The target was a bacterial DUF5615 domain-containing protein, and the sequence used may represent just one domain of it.

Target sequence: MNLLIDNALSPRVAAGLRAAGHDAVHVLDYGMHAATDEAVFERAALESRVVVSADTDFGTLLALREATAPSVILFRAASLRRADDQVALILRALPSIEADLRRGAIVILERHRLRLRDLPIARQREEDA

The starting design was a minibinder of 65 residues: QSEAERLFEEIARRFPDTDWIELEFNPEYPVLRLRWRGSEEYEYFFLDPDEEDFEEVFAVIRRRQ

Computed backbone of the complex, before any changes:
């Protein structure tokens, strides 16, 4: 997977994902550690990278723009504080969701489960006939 | 007949309002995937084969309802 790790997660997370064979970069690698979420979002879309972050603003951007890319993994396993544990959780999840992430998805990743929605995010319940 | 297959059958019996259930084996952990009827979300549960106690999985599924 091609991944862009946001500043909410350590550069060690990107390094661990690279060691497992993924093309993972951290925003620090681009000098973007102080960049807006919009700039990170746009860079990820340009490079066809999945954003990995704990910041819910990326989900908001997807919804407001009705975007089909970039895919986002929202890391919501706050109890896992060590980068090695965070990497292990991401690596455990990726085989199950890689196809969805390539098509466009938002994933909320928790310690024992994940929730996945296809992009674009629908804000309203559609009326079914 | 595996423990995972038994879990799949039990979940389908206890939670009939799911509209899609799949059990996927990955290299280390079985993954139970499901979608609730009318939901736009899929839920994937990471099953821990070292802990053969599926009550935590059932508890999470119940809270979803």
């Amino acid at each position: 997977m091609n991944l862009l790790i946001d500043n909410a997660l350590s550069p060690r997370v990107a390094a661990g994902l690279r060691a497992a064979g993924h093309d993972a970069v951290h925003v620090l690698d681009y000098g973007m550690h102080a960049a807006t979420d919009e700039a990170v979002f746009e860079r990820a879309a340009l490079e066809s990278r999945v954003v990995v972050s704990a910041d819910t603003d990326f989900g908001t951007l997807l919804a407001l723009r009705e975007a089909t890319a970039p895919s986002v993994i929202l890391f919501r396993a706050a109890s896992l504080r060590r980068a090695d544990d965070q990497v292990a959780l991401i690596l455990r999840a990726l085989p199950s969701i890689e196809a969805d992430l390539r098509r466009g998805a938002i994933v909320i990743l928790e310690r024992h489960r994940l929730r996945l929605r296809d992009l674009p995010i629908a804000r309203q319940r559609e009326e079914d006939a | 007949q595996s423990e995972a297959e038994r879990l799949f059958e039990e979940i389908a019996r206890r939670f009939p309002d799911t509209d899609w259930i799949e059990l996927e084996f990955n290299p280390e952990y079985p993954v139970l995937r499901l979608r609730w009827r009318g939901s736009e979300e899929y839920e994937y549960f990471f099953l821990d084969p070292d802990e053969e106690d599926f009550e935590e999985v059932f508890a999470v599924i119940r809270r979803r309802q």

The site on the target combined a helical stretch, including L89, R92, A93, S96 and I97, with a neighbouring hairpin running from L109 to R117. It offered hydrophobic side chains, an accessible strand edge and several arginines. Structures and outcomes alike came from computational prediction, and nothing was measured in an assay.

In the starting design, the binder's third strand paired with that edge, its Y42, Y44 and F46 making backbone hydrogen bonds to target L116, L114 and H112, respectively. The rings of Y44 and F46 touched both the target's helix and its hairpin, while binder E40 and E43 formed salt bridges with target R117 and R113. Each variant was made from, and compared with, the best design so far, called the incumbent. All substitutions were in the binder.

The first variant, E56->R, was predicted to leave binding about the same. This position in the binder's second helix only grazed target H112 with either side chain, which may be why reversing its charge mattered so little. The starting design remained the incumbent.

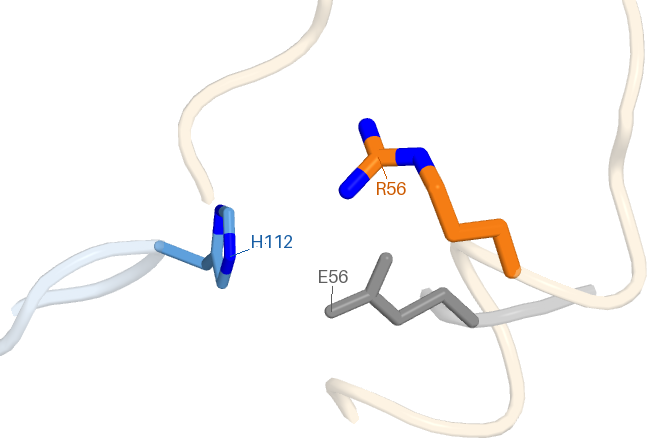
E56->R is shown near target H112, with the old side chain in gray, the new one in orange and the target in blue. These views use one predicted model apiece and draw its polar contacts as dashes; a bond that most other predictions lack is treated as absent in the text.

With E40->Q/Y44->W/F46->V/E56->Q, the design was expected to be a far weaker binder. It could not be placed reliably on the target, so its new contacts were unknown. Glutamine removed the charge that E40 had paired with target R117, valine probably could not fill the space F46 had occupied between helix and hairpin, and tryptophan may have crowded the site of Y44. The loss could not be assigned to any one substitution.

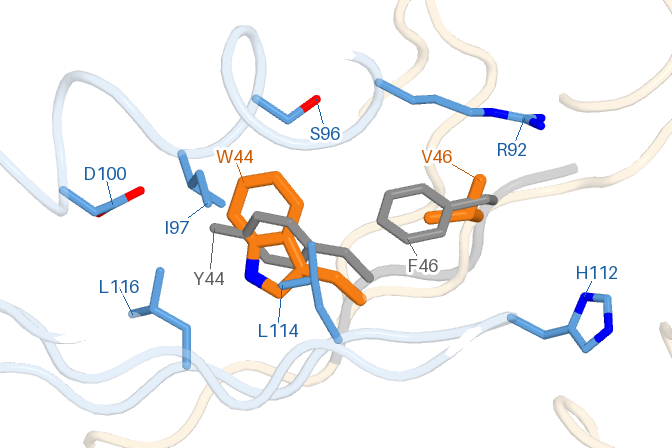
F46->V and Y44->W are shown with target residues including R92, S96, I97, H112 and L114.

E40->R/E41->K was predicted to impair binding. Both glutamates lay in the loop before the binder's third strand, where E40 had formed a salt bridge with target R117 and E41 had rested against R115 and R117. No dependable bound structure emerged, but repulsion between the new positive charges and those arginines was a plausible cause.

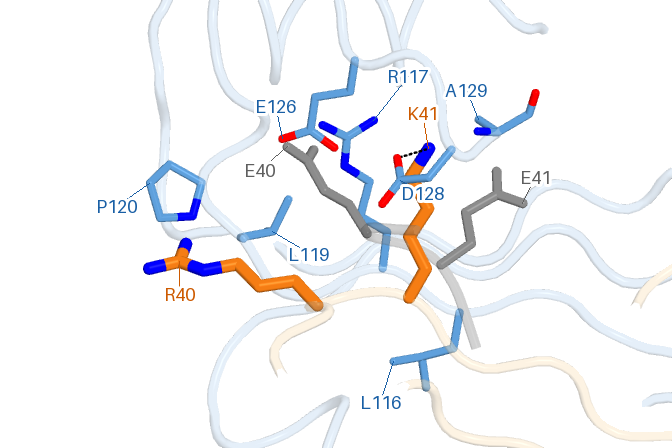
E40->R and E41->K are shown with target residues including L116, R117, E126 and D128.

No appreciable change in binding was expected from N26->H. The asparagine, in a binder loop, had only brushed target S96, whereas histidine hydrogen-bonded to it and lay against P95. Binder E24 also gained a hydrogen bond to S96. These added contacts brought no clear advantage, and the substitution was not kept.

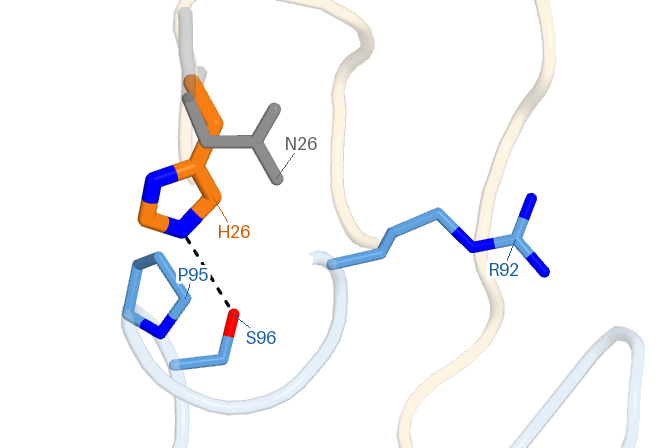
N26->H is shown beside target R92, P95 and S96.

The variant E41->D/V60->W/R64->Q was predicted to improve binding and became the incumbent. Where E41 had merely leaned on target R115 and R117, the shorter aspartate formed salt bridges with both. In the binder's second helix, W60 met target H112 whereas valine had met R113, and Q64 reached R113 from a position that had made no consistent contact. Binder E24 gained a hydrogen bond to target S96, while F46 lost touch with L89. Better charge pairing and the removal of an arginine near a positive surface could both have helped, though this variant alone did not separate them.

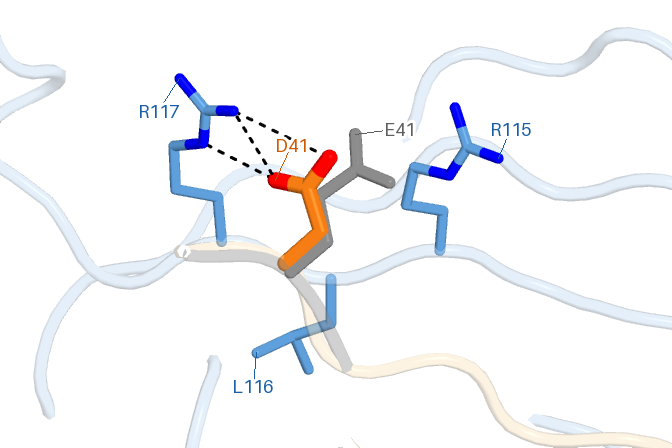
E41->D is shown with target R115, L116 and R117.

Y42->M gave what was expected to be a weaker binder. Methionine preserved the strand's backbone hydrogen bond with target L116 but lost the packing that tyrosine had supplied against that leucine, suggesting that a broad ring suited the position better than a flexible chain. Binder W60 and Q64 also lost their contacts with target H112 and R113. Gains elsewhere, including a salt bridge from binder D53 to target R92, apparently did not compensate.

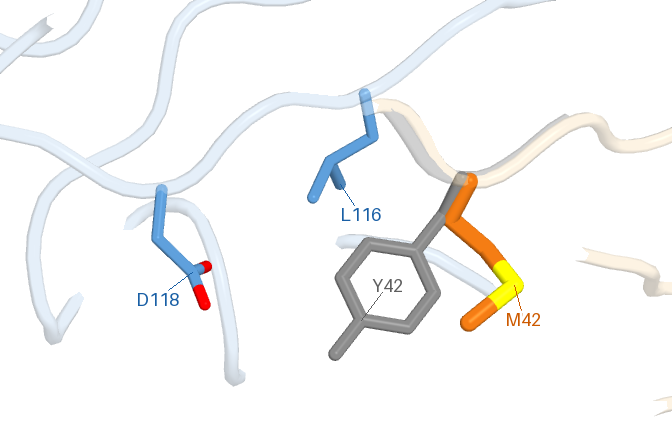
Y42->M is shown next to target L116 and D118.

The single substitution D41->S was predicted to impair binding severely. The complex was too uncertain to read contacts from, but a neutral serine could not have replaced the salt bridges to target R115 and R117. This pointed to a need for negative charge at this loop position.

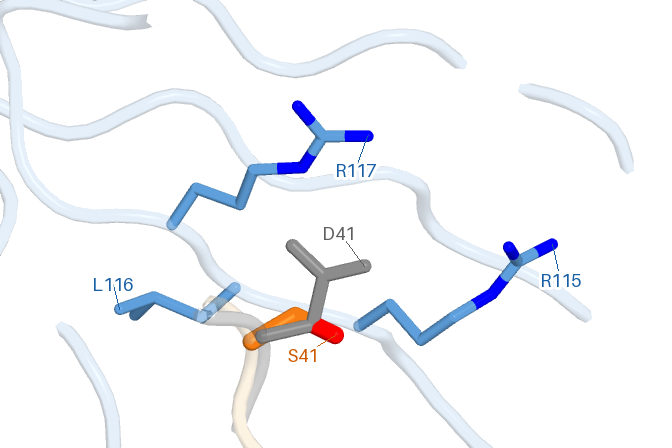
D41->S is shown alongside target R115, L116 and R117.

D41->E, which restored the starting residue, was expected to yield a weaker binder. Glutamate retained a salt bridge with target R115 but only rested against R117. Binder Q64 lost its contact with target R113, while E43 gained one with R115. Because W60 and Q64 were still present, the comparison showed that aspartate contributed in its own right, probably because its shorter reach placed the carboxylate better between the arginines.

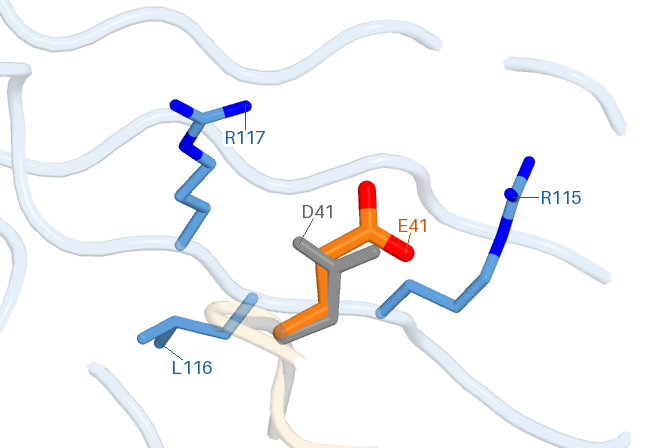
D41->E is shown with target R115, L116 and R117.

F45->P/E51->P/W60->A was predicted to impair binding greatly, and no reliable complex was obtained. Binder F45 had lain against target R113 and W60 against H112, while E51, in a loop, had no lasting contact. Proline at position 45 could have distorted the pairing strand, and alanine removed a large contact surface, but their effects were not separated.

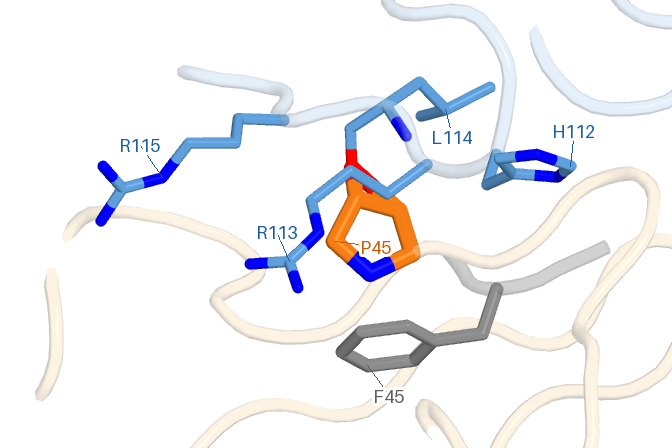
F45->P is shown beside target H112, R113, L114 and R115.

A much weaker binder was expected from E24->M/N26->Y. Methionine removed the carboxylate through which E24, in the binder's first strand, had hydrogen-bonded to target S96. N26 had made no consistent contact in this incumbent. Without a trustworthy bound structure, the contacts did not account for so large a loss.

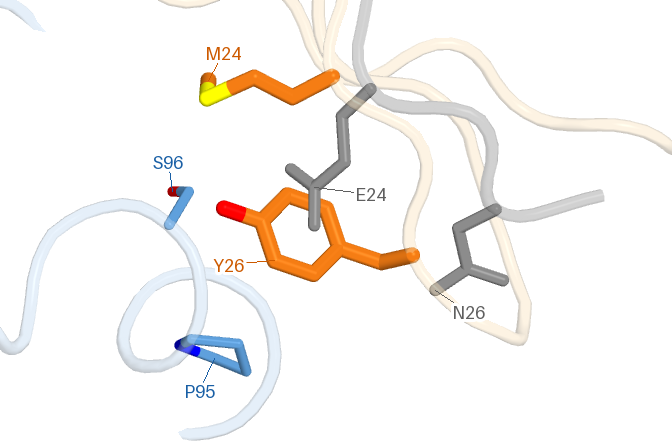
E24->M and N26->Y are shown near target P95 and S96.

Y42->W/E43->D was expected to make a stronger binder, and both substitutions were carried forward. Tryptophan kept the backbone hydrogen bond and the packing against target L116, the latter being what methionine had lost. D43 held the salt bridge to target R113 and added one to R115. Elsewhere, binder Y29 gained a hydrogen bond to the backbone of target R92, F46 recovered its contact with L89, and W60 reached R113. The larger ring, the shorter acid or both may have been responsible.

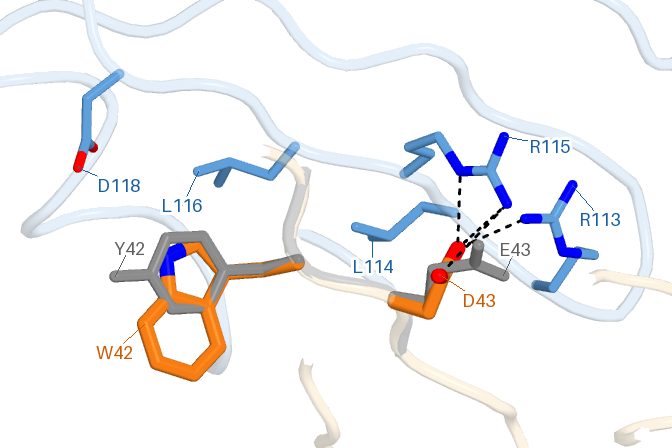
Y42->W and E43->D are shown with target residues including R113, R115 and L116.

On this incumbent, E24->M/N26->Y/F54->W/E56->R was predicted to improve binding, and all four substitutions were kept. Y26 settled against target P95 and S96, where asparagine had only skimmed P95. Position 24 was marginal to target S96 before and after, and positions 54 and 56 in the second helix stayed out of regular contact. The tyrosine's packing was the visible gain, yet E24->M/N26->Y had fared very poorly earlier. Its effect seemed to depend on context, whether the altered third strand or the accompanying helix substitutions.

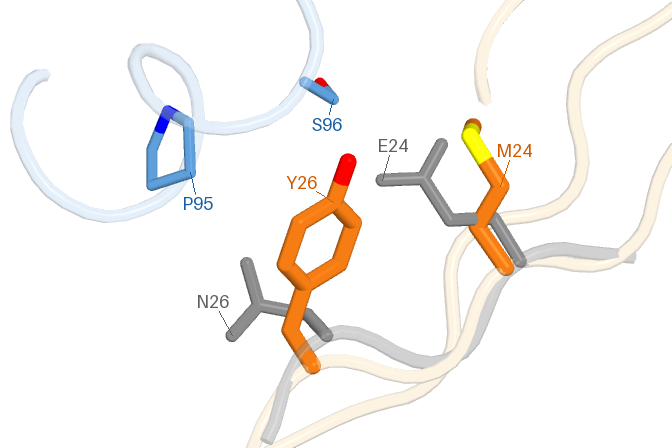
E24->M and N26->Y are shown with target P95 and S96.

The variant S39->D/E40->R/F45->P/W60->V was expected to be a far weaker binder, and its placement on the target was uncertain. Binder S39 and E40 had contributed little direct contact, whereas F45 had touched target R113 and W60 both H112 and R113. As in earlier losing variants, a proline entered the pairing strand, an arginine was introduced near target R117, and position 60 shrank. Any of these could have contributed.

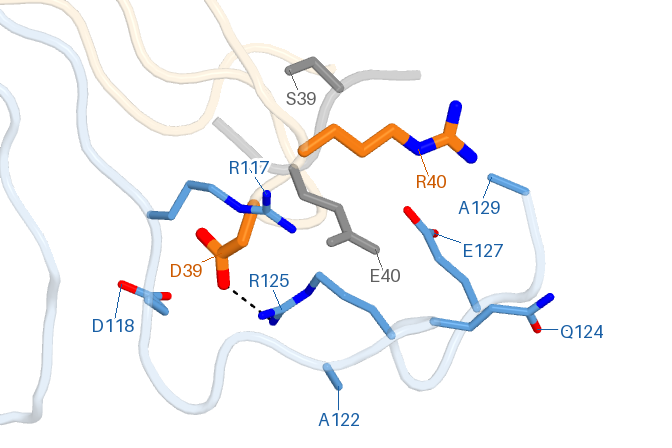
S39->D and E40->R are shown with target residues including R117, D118 and A122.

A4->P/I11->V was predicted to impair binding sharply. Both positions lay in the binder's first helix and had no persistent target contact before or after, so contacts did not explain the result. Proline may have disturbed the helix, or the smaller valine may have loosened the binder's own packing.

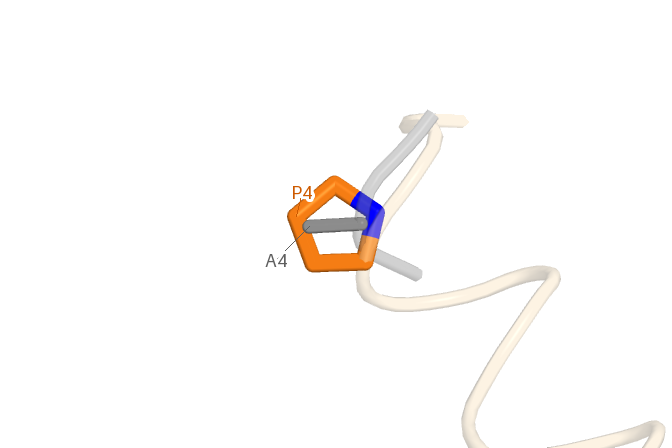
A4->P is shown, with no target residue close enough to be drawn.

For D41->W/F46->E, the expectation was a much weaker binder. W41 spread over target I106, I108, R115, L116 and R117 but gave up the salt bridge to R117. E46 kept its backbone hydrogen bond and packing with target H112 and gained a salt bridge to R92, yet lost the ring's contacts with L89, A93, L109, R113 and L114. Binder Y44 also lost touch with target I97, and Q64 lost a hydrogen bond to R115. Putting a charge in a largely hydrophobic site while removing a well-placed acid probably outweighed the new contacts.

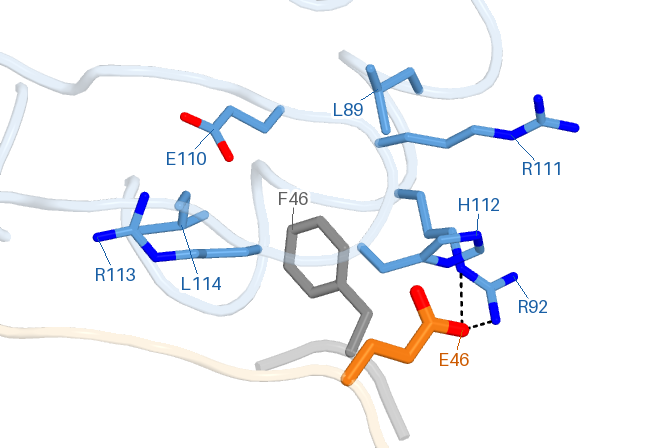
F46->E is shown among target residues including L89, R92, H112 and L114.

E9->A/D48->T/E52->R was predicted to impair binding heavily and gave no credible bound arrangement. Neither E9 in the binder's first helix nor loop residues D48 and E52 had been in regular contact with the target, so no lost contact explained it. All three substitutions made the binder less negative, which might have reduced its attraction to the arginine-rich site or unsettled its fold.

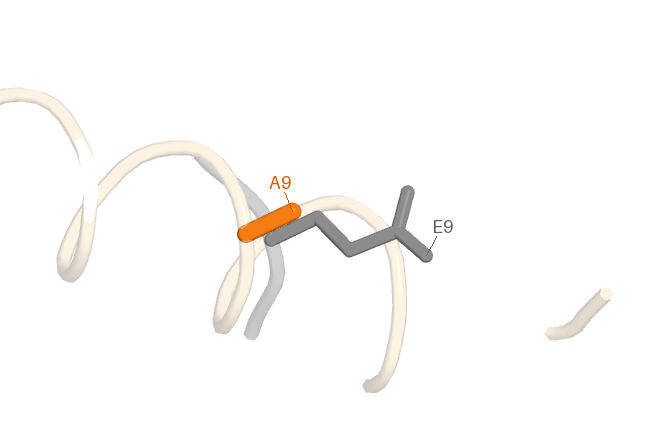
E9->A is shown, with no target residue near enough to appear.

F25->N was predicted to improve binding and was adopted. The phenylalanine, in a binder loop, had made no sustained contact, and asparagine only grazed target S96. Binder P30 gained a backbone hydrogen bond to target R92, while Y29 lost its hydrogen bond to that residue and Y26 lost its packing against P95 and S96. The loop may have settled differently, but these mixed changes did not clearly explain the gain.

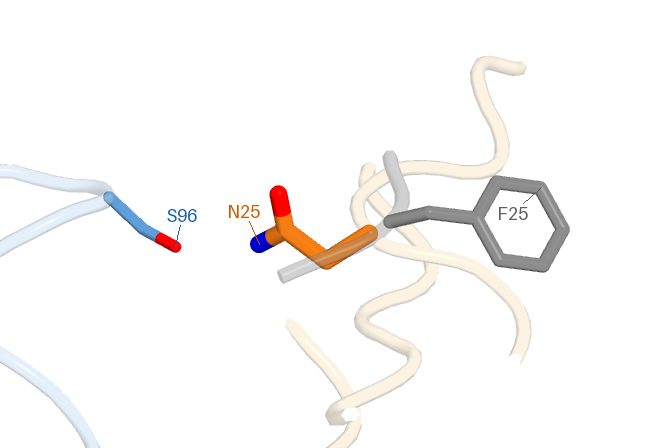
F25->N is shown near target S96.

That variant was the best design overall and was expected to be a far stronger binder than the starting design. It carried E24->M/F25->N/N26->Y/E41->D/Y42->W/E43->D/F54->W/E56->R/V60->W/R64->Q, and its interface was predicted with confidence.

Final sequence: QSEAERLFEEIARRFPDTDWIELMNYPEYPVLRLRWRGSEDWDYFFLDPDEEDWERVFAWIRRQQ

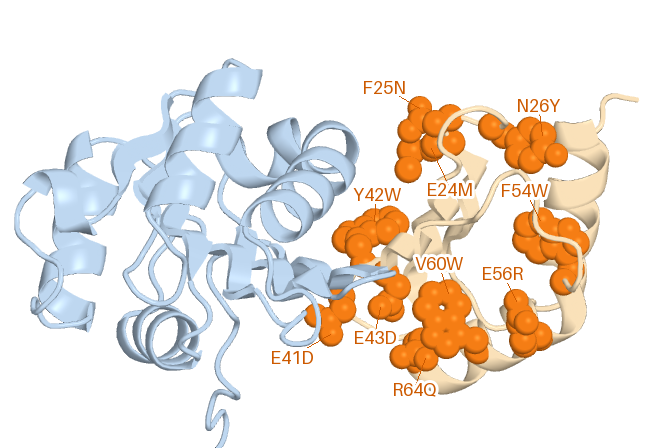
The whole final complex is shown with the target in pale blue, the binder in pale orange and the side chains that differ from the start as orange spheres.

Taken together, the predictions favored a binder strand paired with the target's hairpin edge through the backbones of positions 42, 44 and 46, each bearing an aromatic side chain. Binder W42 covered target L116, Y44 lay against S96, I97 and L114, and F46 occupied the largely hydrophobic site between helix and hairpin. The case for a ring was most direct at position 42, since 44 and 46 were changed only in combinations. Short acids were favored opposite the target's arginines: aspartate at 41 outperformed both glutamate and serine and ended paired with R117, while D43, introduced together with W42, bridged R113 and R115. Around this core, binder F45, W60 and Q64 gathered on target R113 and its neighbours, and Y29 and P30 engaged R92.

The predictions disfavored removing the charge at binder position 41 or exchanging the ring at 42 for methionine. They also went against combinations that put positive residues at 40 and 41, a small or charged residue at 46, or proline in the pairing strand or first helix, and against one that stripped several acids from outside the interface. Extra contacts alone were not enough, and the favored designs kept the strand pairing, aromatic packing and complementary charge together.